# A minibinder against a shikimate dehydrogenase family protein

Our target is a shikimate dehydrogenase family protein from Acidaminococcus: MGFDRMLQAAGISLTGKRVTVLGNGGAAKAVLQVVADRKAETVQILSRHPQQAKESLQHFLAQRPDARVRLYAEAQPGSQVVINTTPVGMFPKVGVSPVPADFTVGAEAAVDIIYNPREPQFLADARKNGAKTCNGLYMLVAQAVVSEEIWQGKALDPALIPAIMKQLEETFHG

We start from this 78-residue minibinder: MPRIASIRTWEDEDGNLVYDVIFDNGVRRTGVFDLKTGEFLEPIEFENNGVEVSEEELDKEIKEFFKALVKLMDKYRQ

Here is the predicted structure of the unmutated complex.
């Protein structure tokens, strides 16, 4: 799974960590499966519609009944890894984040699946707070690498991800 | 010709690439793509925002983008 590969390549561990996932759609489902597989200590899910989120994520919540679905206004701080799966911050509506800038104070890592901006506001805030950051281009390239490994039946060089990202960014900004 | 300006991707339960792209002309398209076959798997949803553009041109641009990504991996294979 590409999200898991991206975490490995970036040196981000979810095992035993306090994790917050922003959003409750298909991207959140994909991310949450890895969060469960890697045995995060705690899981918080932020949604604008907690009842709808509980319904859409019920397979995950059956695996992790200790997970908490909260409104953004009720968010508990102190997560070590925070993952944005929402389109908030996506071009052209740049300069906005789904959470306050101080939400990632103390976090070791932040991930946003958006590419362009290269650094969505969510990641900019997290970087200023000292967290390692990964954008959506990293996730996309990791997804493609994992797919290719399955097709070829062999592992590819982990250095492929940053190399391909550099060339792909030139395509976006050329 | 419009270019992909912004993108989010993830994998569905079957491991297929789900994409959510916005073009530089403001058109947004979402769908499911099979990186192995180079073909779309599900109906494409879009918001046109009053911009007149060929759906075929936009879909061709998305297909070419993902095919180019796969081709780049061949260049760096170990």
């Amino acid at each position: 799974m590409g999200f898991d590969r991206m975490l490995q390549a970036a040196g981000i561990s979810l095992t035993g960590k306090r994790v917050t996932v922003l959003g409750n759609g298909g991207a959140a489902k994909a991310v949450l499966q890895v969060v469960a597989d890697r045995k995060a200590e705690t899981v918080q899910i932020l949604s604008r519609h907690p009842q709808q989120a509980k319904e859409s994520l019920q397979h995950f919540l059956a695996q992790r009944p200790d997970a908490r679905v909260r409104l953004y206004a009720e968010a508990q701080p102190g997560s070590q890894v925070v993952i944005n799966t929402t389109p908030v911050g996506m071009f052209p509506k740049v300069g906005v984040s789904p959470v306050p800038a101080d939400f990632t104070v103390g976090a070791e890592a932040a991930v946003d699946i958006i590419y362009n901006p290269r650094e969505p506001q969510f990641l900019a805030d997290a970087r200023k707070n000292g967290a390692k950051t990964c954008n959506g281009l990293y996730m996309l390239v990791a997804q493609a690498v994992v797919s290719e490994e399955i097709w070829q039946g062999k592992a590819l060089d982990p250095a492929l991800i940053p190399a391909i990202m550099k060339q792909l960014e030139e395509t976006f900004h050329g | 010709m419009p270019r992909i300006a912004s993108i989010r991707t993830w994998e569905d339960e079957d491991g297929n690439l789900v994409y959510d792209v916005i073009f530089d002309n403001g058109v947004r398209r979402t769908g499911v793509f099979d990186l192995k076959t180079g073909e779309f798997l599900e109906p494409i949803e879009f918001e046109n925002n009053g911009v007149e553009v060929s759906e075929e041109e936009l879909d061709k641009e998305i297909k070419e983008f993902f095919k180019a990504l796969v081709k780049l991996m061949d260049k760096y294979r170990q």

The binder's first strand runs along target loops around M90 and Y115, while its helix lies against target helices bearing L140, A144, W151 and L168. Every structure and outcome here is computed, and none is measured. The start is our first working design, against which substitutions are judged.

## S to W at position 6, R to K at position 77

Predicted engagement is reduced relative to the working design. W6 adds packing on target P87 and I114 but loses serine's hydrogen bonds to the backbone of target Y115 and N116. K77 keeps the salt bridge to target E148, so I suspect the tryptophan.

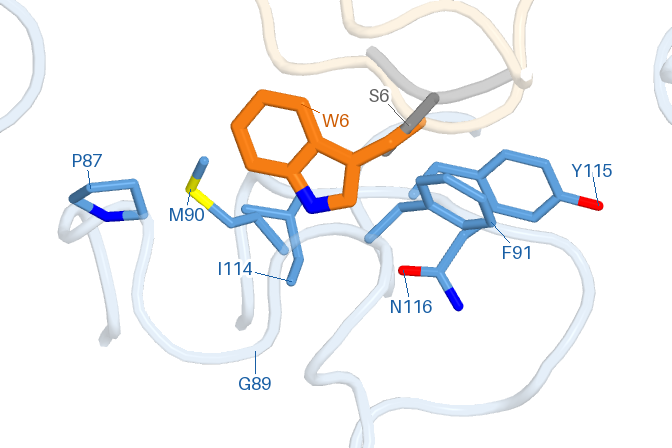
S to W at position 6 near target P87, M90 and N116, with the old side chain gray, the new orange and target residues blue, as in every close-up. Only one of the repeated predictions is pictured each time, with dashes for its possible hydrogen bonds; the description keeps to bonds found in a majority of the models.

## R to E at position 8, I to S at position 22, F to H at position 66

Predicted binding seems far weaker, and no reliable pose emerges. R8 normally hydrogen-bonds to the backbone of target T85, which glutamate cannot do as a donor. The other substitutions strip hydrophobic surface beside target M90 and L140, so the blame may be shared.

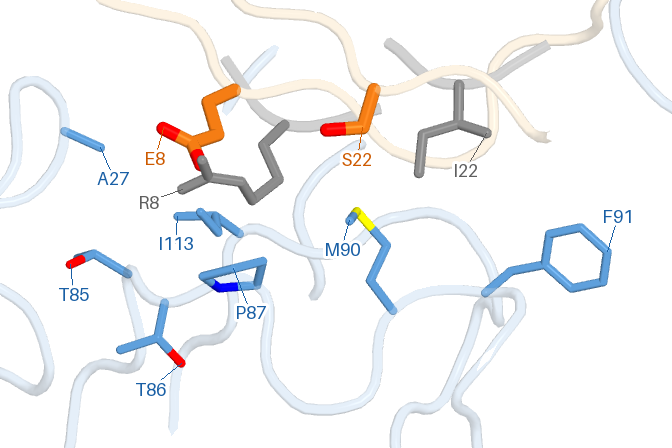
R to E at position 8 and I to S at position 22, near target T85, M90 and I113.

## R to V at position 8, W to V at position 10, V to F at position 70

The modelled interaction loses much of its strength, and the pose shifts. V8 lacks the hydrogen bond to target T85, V10 trades target G26 and A27 for M1, and F70 finds no lasting partner. The valines probably reach too little of this surface.

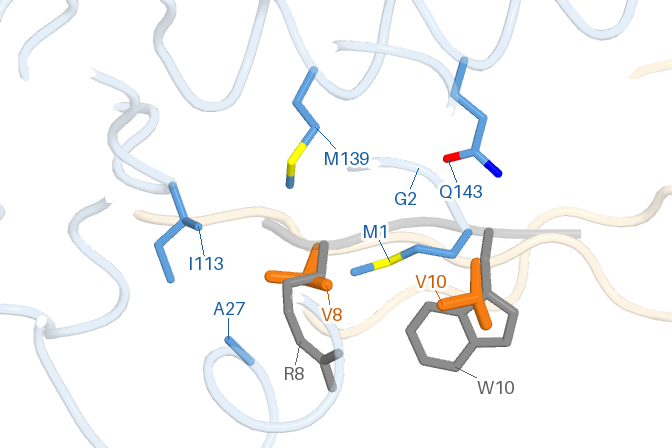
R to V at position 8 and W to V at position 10, near target M1, A27 and I113, with the old binder overlaid on the new pose.

## E to S at position 11, I to V at position 22

Binding is expected to increase, and this becomes the working design. S11 gives up glutamate's contacts with target M1 and G2 and hydrogen-bonds to target Q143, while V22 moves from target M90 to F91. Either could be responsible.

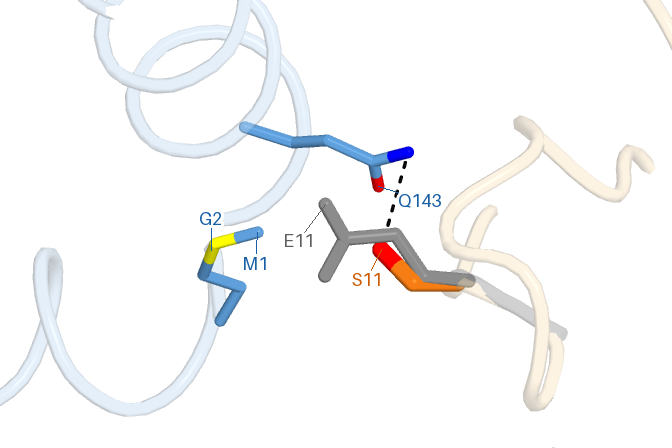
E to S at position 11, near target M1, G2 and Q143.

## L to M at position 17, F to Y at position 23, L to T at position 69

Predicted affinity worsens. T69 still meets target L168 but loses L140 and A144, plausibly being too short and polar for this hydrophobic patch. M17 also leaves target L140, for Q143, and Y23 stays peripheral.

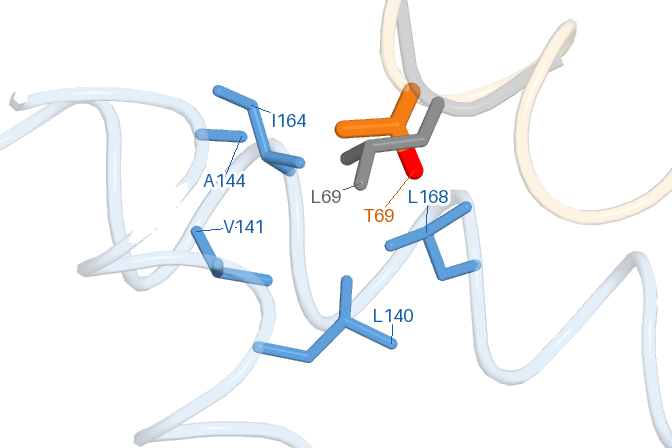
L to T at position 69, near target L140, A144 and L168.

## I to L at position 7, A to K at position 68, M to V at position 73

Computed binding comes out stronger, so we carry all three forward. L7 keeps the backbone pairing with target Y115 and adds F172. Where alanine had no regular partner, K68 lies along target L168 and hydrogen-bonds to T171. V73 retains methionine's contacts. The added contacts probably help, though we cannot divide the credit.

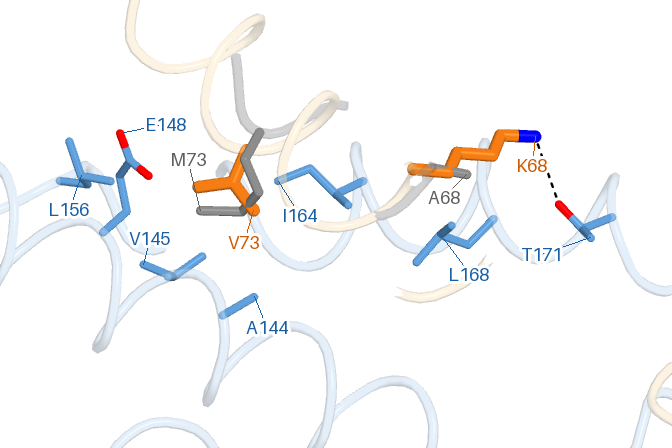
M to V at position 73 and A to K at position 68, near target A144, I164, L168 and T171.

## V to A at position 27, K to R at position 36, K to L at position 63

Predicted engagement is comparable, so the working design stays. R36 rests against target W151 as lysine does, and positions 27 and 63 remain outside the interface.

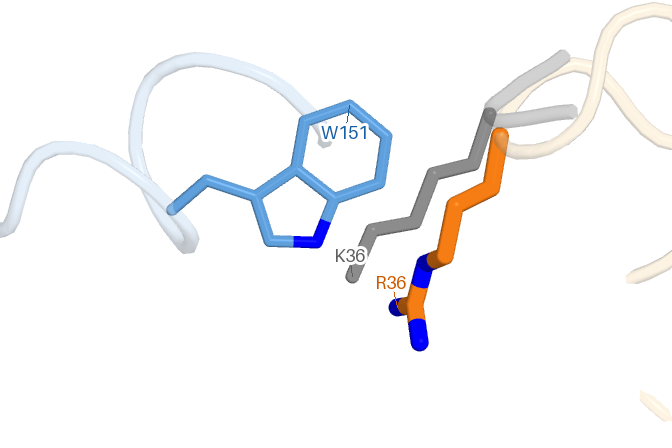
K to R at position 36, beside target W151.

## L to K at position 35, K to R at position 36

Modelled binding strength seems far lower. Leucine's packing on target W151 gives way to a backbone hydrogen bond and contact with target I150, while R36 only grazes W151. We have just seen R36 tolerated, which points toward position 35.

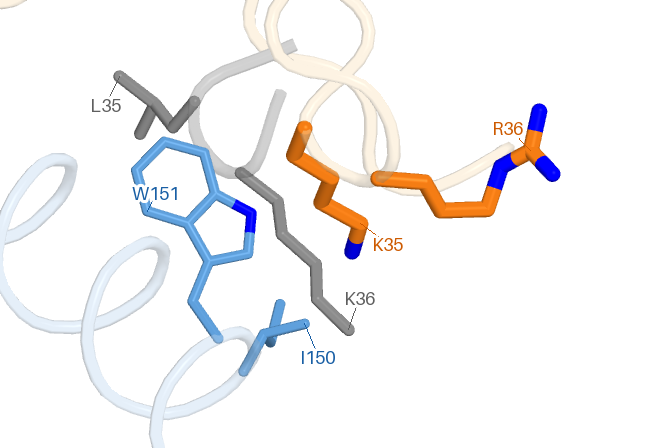
L to K at position 35 and K to R at position 36, near target I150 and W151, with the old binder overlaid on the new pose.

## S to H at position 11, D to W at position 20, L to V at position 69

The predicted interaction loses strength. H11 forfeits serine's hydrogen bond to target Q143, and V69 no longer reaches target V141 or A144. W20's new packing on target P87 and M90 apparently cannot compensate.

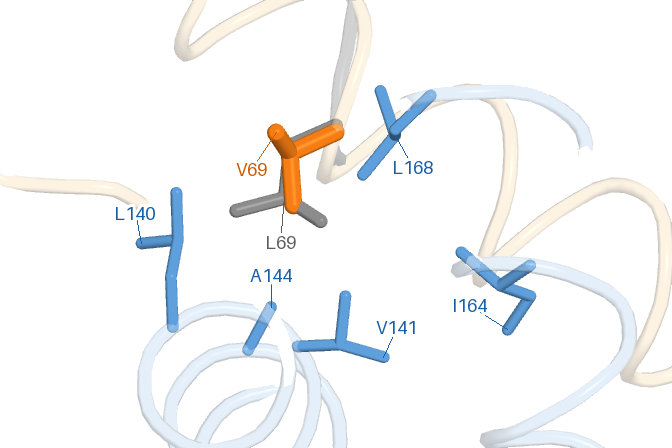
L to V at position 69, near target L140, V141 and A144.

## D to N at position 20, V to A at position 70, V to A at position 73

We expect binding to fall sharply. A70 lets go of target W151, and A73 only brushes the patch around target A144 and I164 that valine occupies. N20 remains marginal, so lost helix packing is the likely cause.

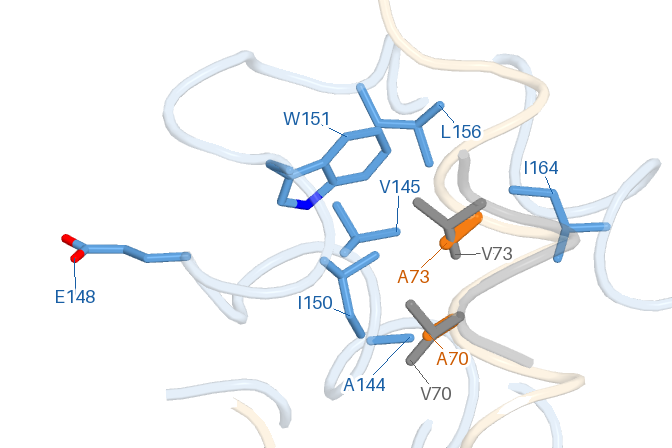
V to A at positions 70 and 73, near target A144, W151 and I164.

## R to S at position 3, A to I at position 5, W to M at position 10

Computed affinity drops. S3 loses only a glancing contact, and I5 adds target P117. M10 leaves target G26 but gains F3, V31 and M139. These contacts do not readily explain the decline.

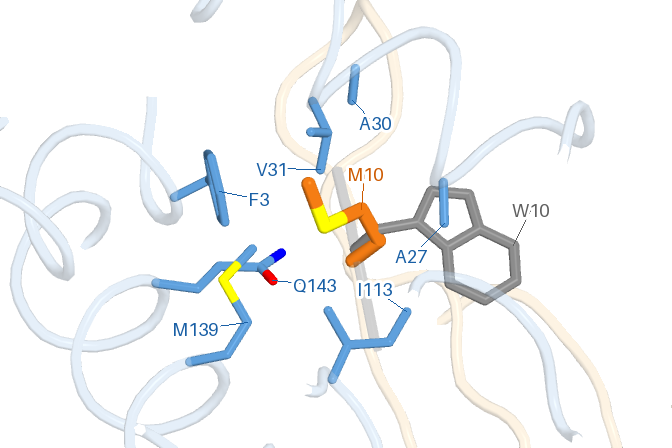
W to M at position 10, near target F3, A27, V31 and M139.

## L to F at position 69, D to Q at position 74, R to L at position 77

Predicted binding comes out weaker. Q74 removes a negative charge near target E148, but L77 gives up the salt bridge to that residue, and F69 loses target A144. Either loss could outweigh the relief.

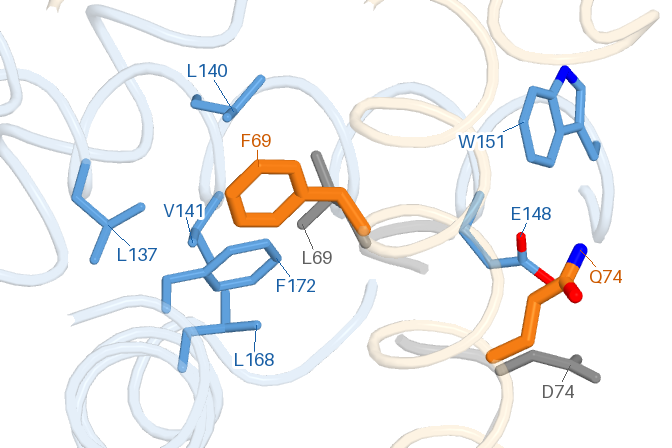
L to F at position 69 and D to Q at position 74, near target L140, E148 and W151.

## K to R at position 36, I to T at position 62

Modelled engagement is about the same, and we keep the working design. R36 again lies against target W151, while position 62 has no lasting target contact either way.

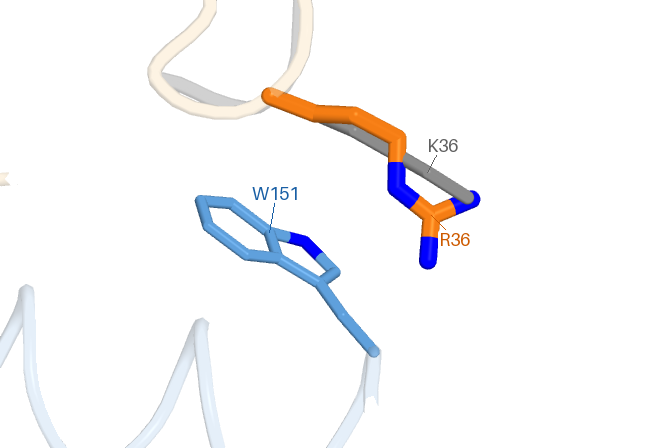
K to R at position 36, next to target W151.

## L to A at position 35, K to A at position 68

Predicted binding seems much weaker. A35 scarcely reaches target W151, and A68 touches target F172 but loses L168 and the hydrogen bond to T171. Both truncations may contribute.

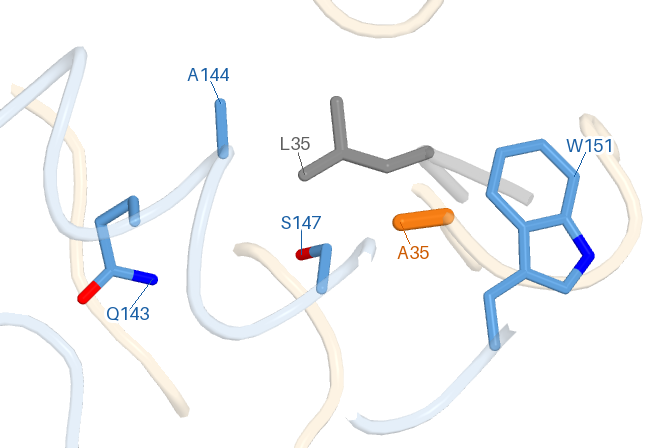
L to A at position 35, near target S147 and W151.

## L to G at position 7, R to N at position 28

The computed interaction weakens. G7 keeps the backbone bond to target Y115 but has no side chain to pack on Y115 or F172. N28 loses only a faint touch on target P87, making the more flexible glycine my suspect.

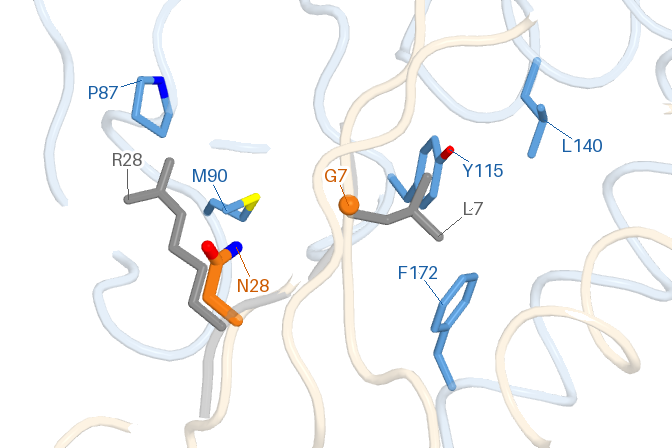
L to G at position 7 and R to N at position 28, near target P87, Y115 and F172.

## What this target wants

The best design, predicted to bind more strongly than the start, carries L7, S11, V22, K68 and V73: MPRIASLRTWSDEDGNLVYDVVFDNGVRRTGVFDLKTGEFLEPIEFENNGVEVSEEELDKEIKEFFKKLVKLVDKYRQ

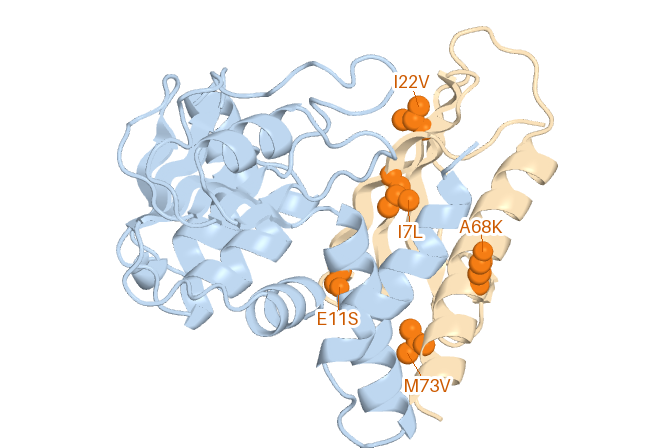
The final complex, with the target pale blue, the binder pale orange and side chains that differ from the start as orange spheres.

Substitutions came in groups, so these preferences are inferences. On the binder's first strand, the predictions favor small hydrogen-bonding side chains at 6 and 11, leucine at 7 against target Y115 and F172, arginine at 8 reaching target T85, and tryptophan at 10.

Elsewhere they favor leucine at 35 and valine at 70 against target W151, and valine at 73 by target I164. Position 69 suits leucine, since threonine, valine and phenylalanine all lose target A144. Lysine at 68 reaches target T171, a positive charge at 77 pairs with target E148, and position 36 accepts lysine or arginine.

The predictions argue against replacing R8, putting a charge at 35, or trimming these hydrophobic anchors to alanine or glycine.